# Mutating a minibinder against Csm2

The target was the type III-A CRISPR-associated protein Csm2 from Thermosipho: MVIDKETAKKILDKNLDRGGIFLFKNSEELAKYISKYVNSTQLRKYFGEVKKISENEETFKYEIRKFLAIMLYSIARNKKVVNNKNKKGKNENEEINRILDDFSKSITNMVQVVSEGDLNYLKRFKDFFEAVVAYYKFYNPNSK

The starting design was a 64-residue minibinder: KKLSKEERSVASGFFAIYRKFLADADSDSGSDDDDAAFRRYMLRRIRRLLRENFGREALDELRS

The site lay mostly on the target's helices. Its hydrophobic centre included F24, A131, V133, A134, Y135 and F138, with charged residues such as K25, E28, R44, D127, E130 and K137 around it. The binder laid V10, F14, I17 and F21 of its first helix against this surface, together with F38, M42, I46 and L49 of its second.

All structures and outcomes were computed, so each verdict came from a prediction rather than an assay. Each design was made from, and compared with, the best so far, called the working design.

1. L to R at position 49 scored below the starting design. The leucine, in the second helix, had rested against target D127, E130 and A131. Arginine might have paired with the two acids, but the variant could not be placed reliably. In this setting, the leucine's nonpolar packing may have been worth more than a complementary charge.

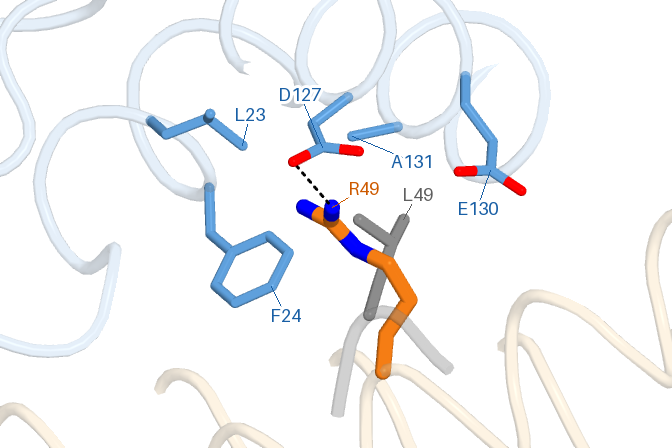
L to R at position 49, with the old side chain in gray, the new one in orange and target residues, including F24, D127 and E130, in blue. Each close-up shows one of several predicted models, with close polar atoms joined by dashes; some don't hold up in repeat predictions, and the text doesn't count them.

2. With L to T at position 49, predicted affinity fell. No dependable binding geometry emerged. Threonine is shorter and more polar than leucine, and probably could not cover the same stretch of target D127, E130 and A131.

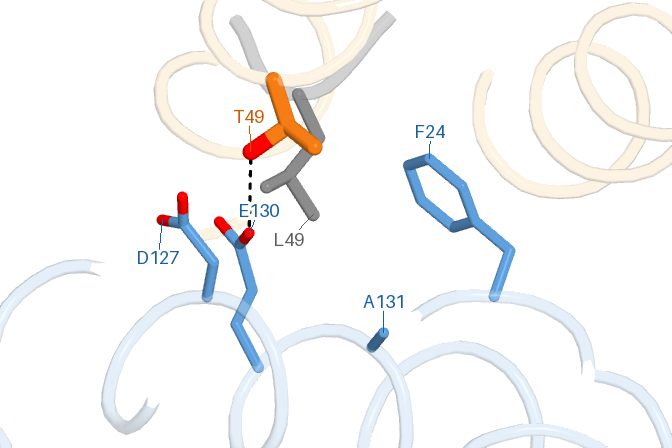
L to T at position 49, beside target F24, D127, E130 and A131.

3. L to D at position 49 ranked worse. The modelled complex was uncertain, but aspartate would have replaced a nonpolar contact with a negative charge beside target D127 and E130, making repulsion a plausible cause. The working design kept its leucine.

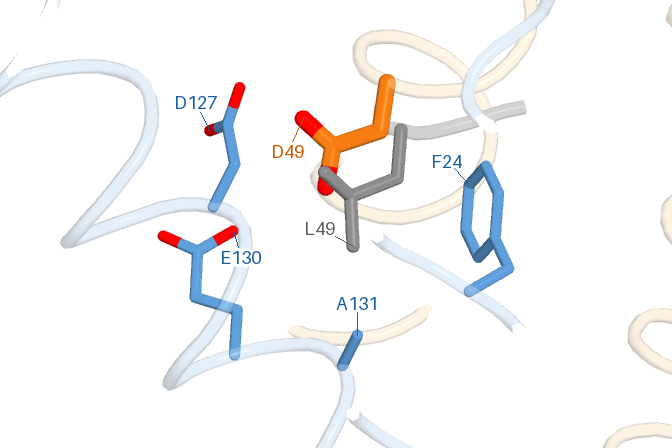
L to D at position 49, overlaid on the earlier design's pose, with target F24, D127, E130 and A131.

4. M to Y at position 42, together with I to V at position 46, gave a predicted loss. Both original side chains had reached from the second helix to target A134, and the methionine also touched target V133. The variant had no trustworthy pose. Added bulk at 42 or reduced bulk at 46 could have spoiled the fit, and this design did not separate the two.

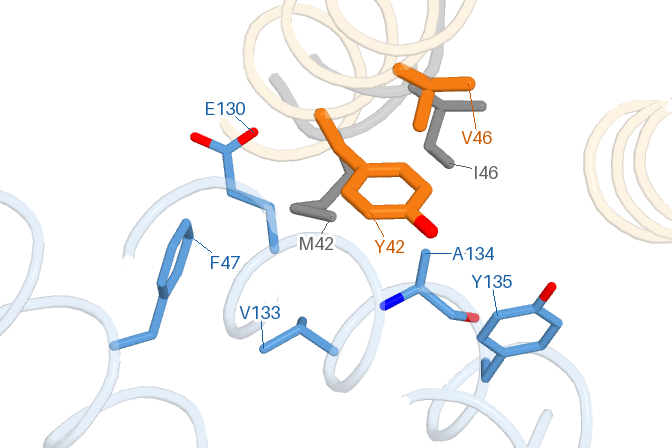
M to Y at position 42 and I to V at position 46, overlaid on the earlier design's pose near target V133 and A134.

5. G to R at position 13 produced a large predicted gain. The glycine, in the first helix, had made no lasting contact. Arginine formed a salt bridge with target E28, lay against E28 and F138, and hydrogen-bonded to target Y139. Its long stem and charged tip apparently suited a spot where aromatic and acidic residues met. Elsewhere, binder D24 gained a salt bridge with target K137, while binder F21 left target A134. This became the working design.

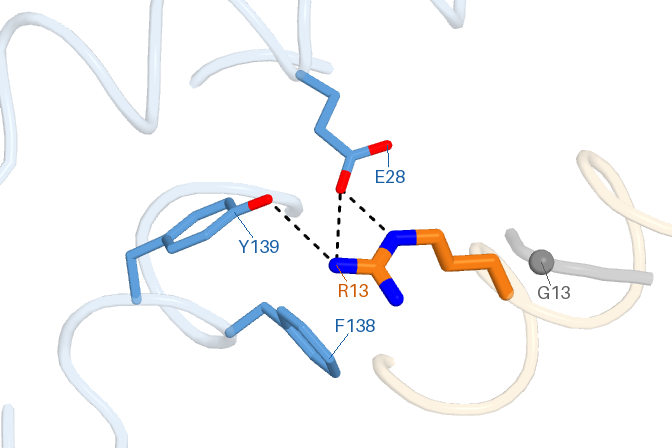
G to R at position 13, with target E28, F138 and Y139.

6. I to N at position 17 was predicted to be tolerated, ranking about level with the working design. The isoleucine had touched target A134, Y135 and F138 from the first helix, and asparagine kept the first two. A new backbone hydrogen bond between binder F14 and target Y135 may have offset the lost packing. The mutation was not kept.

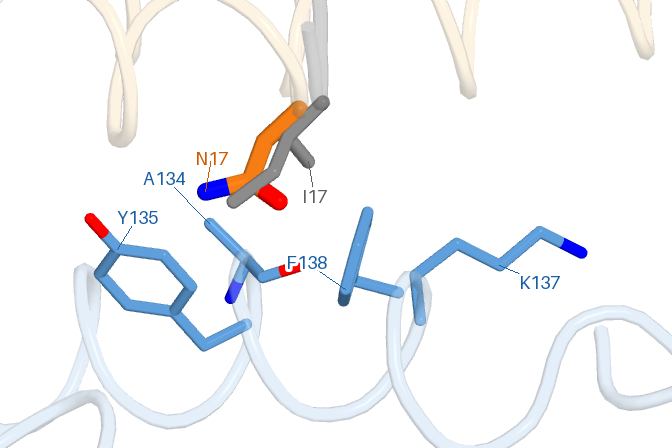
I to N at position 17, facing target A134, Y135 and F138.

7. E to D at position 7 scored far below the working design. The glutamate, early in the first helix, had leaned on target I21, and the variant's placement was unreliable. Since the charge was unchanged, aspartate's shorter reach or its weaker tendency to form a helix was a likelier cause.

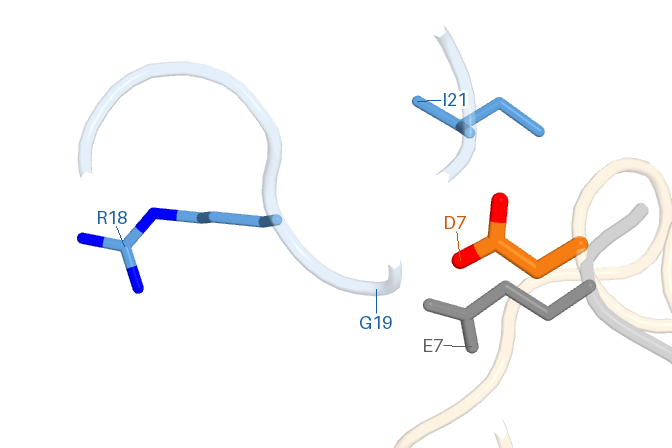
E to D at position 7, near target R18, G19 and I21.

8. With K to L at position 20, predicted affinity rose. The lysine, in the first helix, had lain against target K137. Leucine kept that contact and added target P141, plausibly preserving packing along the target lysine's stem while removing a like charge. Other contacts shifted: binder L49 gained target F24, binder F14 lost target A131 and A134, and binder I46 lost target A134. The working design now carried R13 and L20.

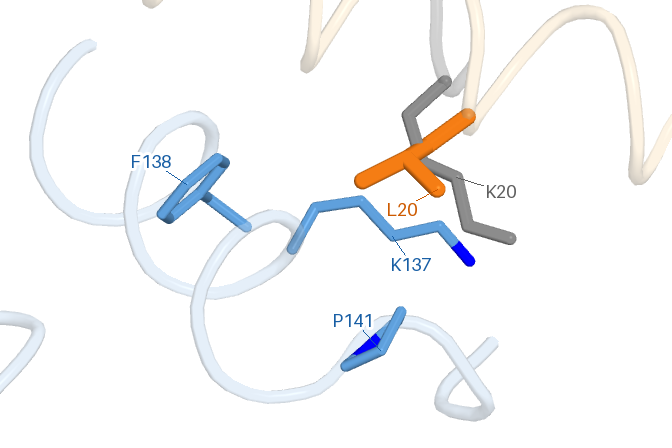
K to L at position 20, with target K137, F138 and P141.

9. M to Y at position 42, this time alone, was predicted to be severely damaging. Methionine had fitted against target V133 and A134, whereas the tyrosine variant yielded no credible arrangement. A rigid ring was probably too bulky for a space that suited a flexible chain. This suggested that the tyrosine could have accounted for the loss in design 4, though the valine's effect remained unknown.

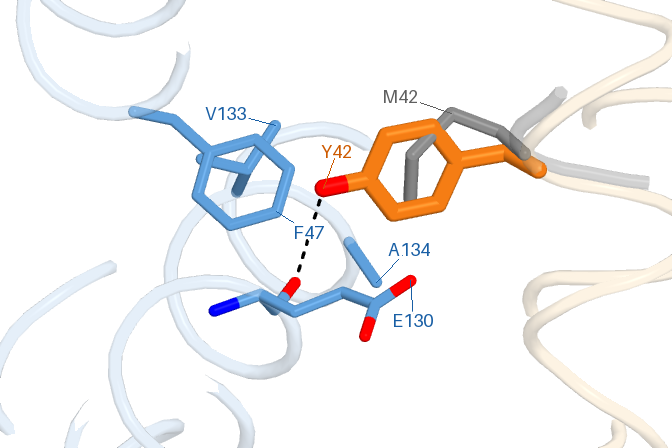
M to Y at position 42, among target F47, E130, V133 and A134.

10. F to I at position 38 ranked far worse. The phenylalanine, in the second helix, had spanned target R44 and V133, and without it the binder's position was uncertain. Hydrophobicity alone seemed insufficient here, perhaps because a flat ring could lie along the arginine and reach the valine as a shorter, branched chain could not.

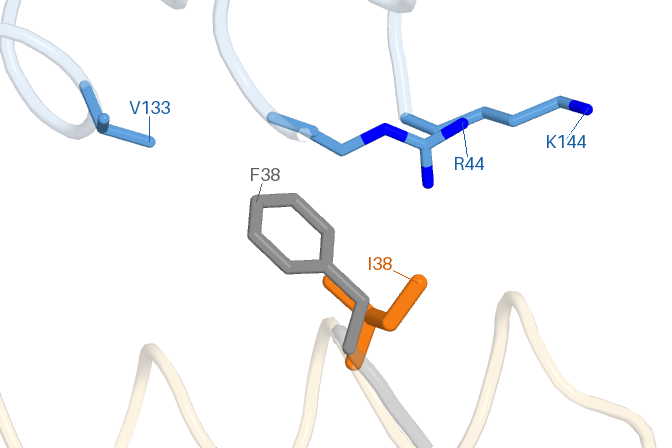
F to I at position 38, beside target R44, V133 and K144.

11. F to Y at position 14, combined with L to R at position 49, scored above the working design. In the first helix, tyrosine retained the phenylalanine's contacts with target F24 and Y135 and added A131 and A134. The leucine had by now touched only target F24; arginine kept that contact and formed salt bridges with target D127 and E130. Both mutations were carried forward. The same arginine had ranked worse in design 1, so its effect seemed to depend on its surroundings, which now included binder R13, Y14 and L20. Neither new mutation could be credited separately.

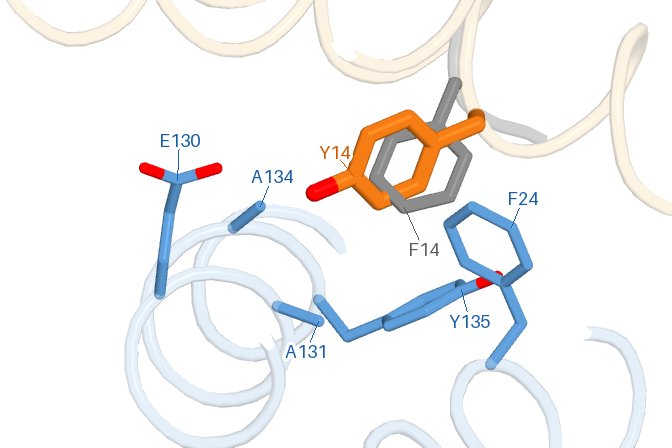
F to Y at position 14, with target F24, A131, A134 and Y135.

12. F to Y at position 21, with D to S at position 33, left predicted affinity about the same. Either ring at 21, in the first helix, rested on target K137, and neither residue at 33, in a loop, held a contact with the target. The added hydroxyl and the lost charge appeared to matter little together, and neither mutation was adopted.

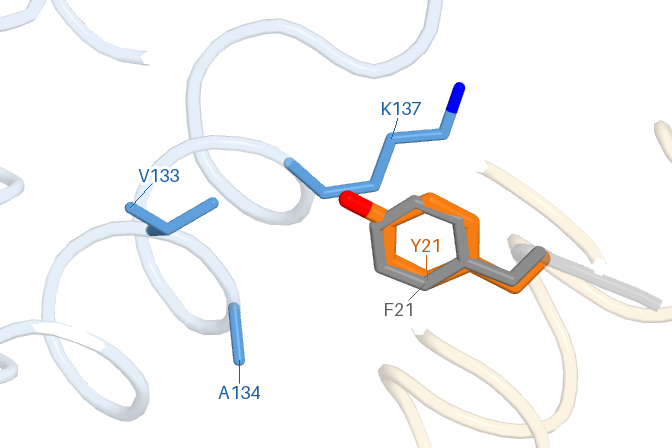
F to Y at position 21, near target V133, A134 and K137.

13. N to Y at position 53 was predicted to be advantageous. The asparagine, late in the second helix, had touched target F24 and hydrogen-bonded to the backbone of target G19. Tyrosine covered target G20, F24 and D127 and hydrogen-bonded to D127. A broad ring with a polar tip seemed to suit this boundary between nonpolar and acidic surface, even though binder R13 lost its hydrogen bond to target Y139. Y53 joined the working design.

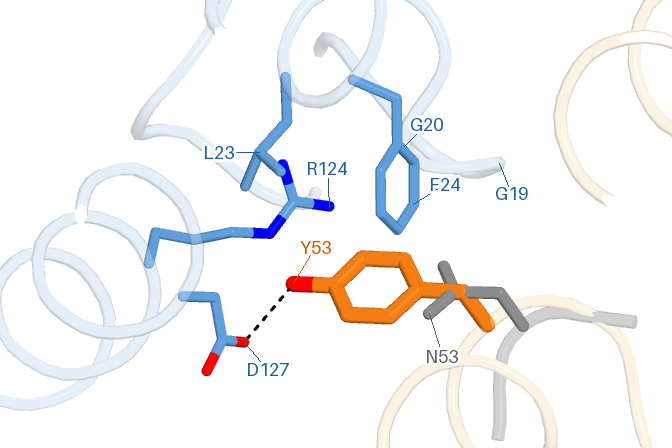
N to Y at position 53, with target G19, G20, F24 and D127.

14. I to Q at position 17 ranked about level with the working design. Like asparagine before it, glutamine held target A134 and Y135 but not F138. Binder R13 and A16 also lost that ring, while new contacts, including binder R13 with target Y135, may have compensated. Isoleucine stayed.

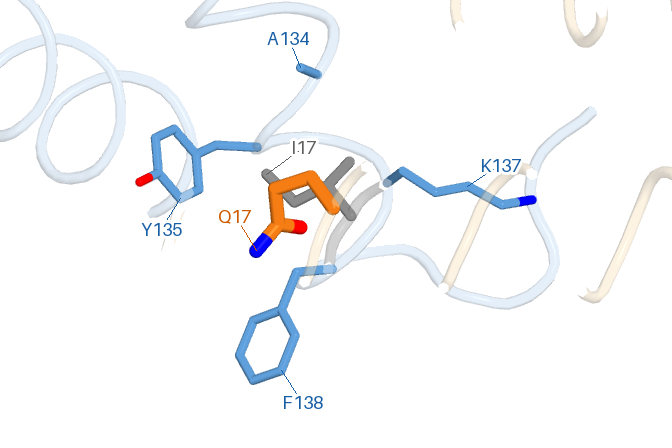
I to Q at position 17, facing target A134, Y135 and F138.

15. D to N at position 60 made no appreciable difference to the ranking. Neither residue engaged the target from this position in the third helix, which probably explained why removing the charge mattered so little. The working design was unchanged.

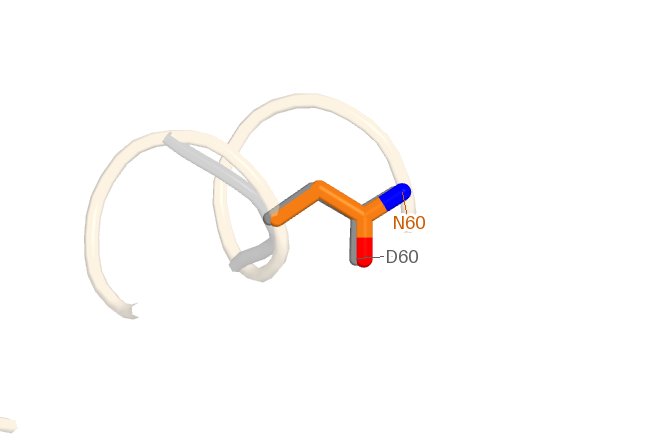
D to N at position 60, with no target residue near enough to be drawn.

16. R to A at position 63 was neutral in the prediction. This third-helix position had no stable contact with the target before or after. A backbone hydrogen bond between binder D34 and target R44 disappeared without evident cost, and the mutation was set aside.

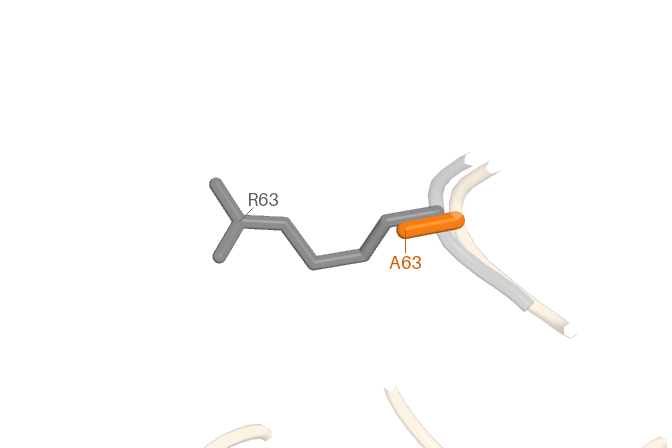
R to A at position 63, with no target residue within drawing distance.

17. S to R at position 12, with I to V at position 17, brought neither a predicted gain nor a loss. Position 12, in the first helix, made no persistent contact as either residue. Valine preserved the isoleucine's contacts with target A134, Y135 and F138, consistent with the tolerance already seen at 17. The pair was not retained.

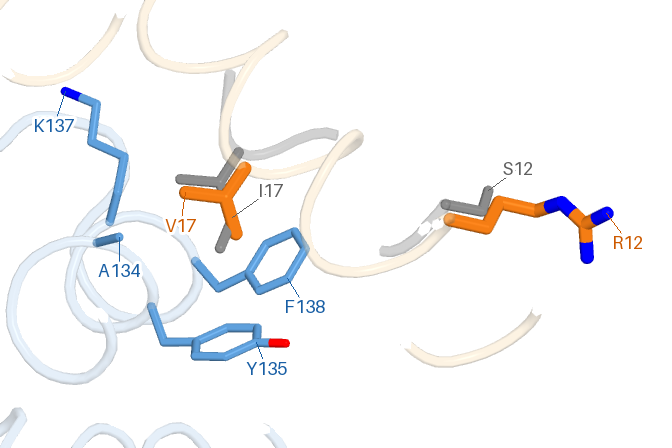
I to V at position 17 and S to R at position 12, with target A134, Y135, K137 and F138.

The best overall was design 13, which carried R13, Y14, L20, R49 and Y53. It ranked far above the starting design, and its interface was predicted with confidence.

Its sequence was: KKLSKEERSVASRYFAIYRLFLADADSDSGSDDDDAAFRRYMLRRIRRRLREYFGREALDELRS

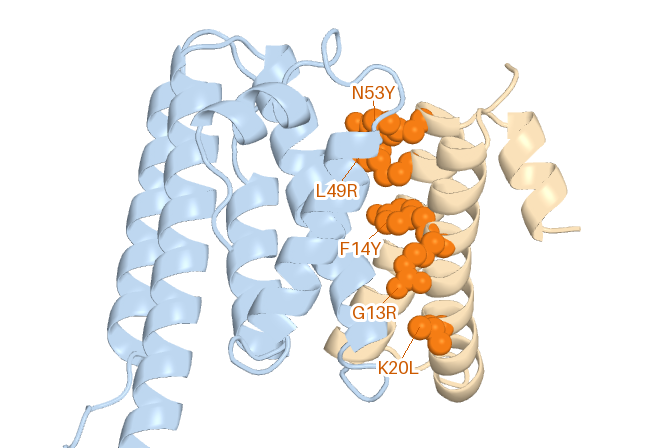
The final complex, with the target in pale blue, the binder in pale orange and the side chains that differ from the start as orange spheres.

The predictions favored a binder that covered the hydrophobic centre of the site and met the surrounding charges with long, complementary side chains. On the first helix, this meant arginine at 13 for target E28 and F138, and leucine rather than lysine at 20 beside target K137. On the second, it meant an aromatic ring at 38 against target R44 and V133, a flexible methionine at 42 over target V133 and A134, and tyrosine at 53 between target F24 and D127. Tyrosine at 14, on the hydrophobic centre, and arginine at 49, against target D127 and E130, were favored as a pair once binder R13 and L20 were present.

The changes to avoid, by the same predictions, were shortening the glutamate at 7, replacing the ring at 38 with isoleucine, putting tyrosine at 42, and making 49 polar or charged on its own in the starting design. Position 17 accepted smaller or polar side chains, and the designs mutated at 12, 21, 33, 60 or 63 offered no predicted advantage.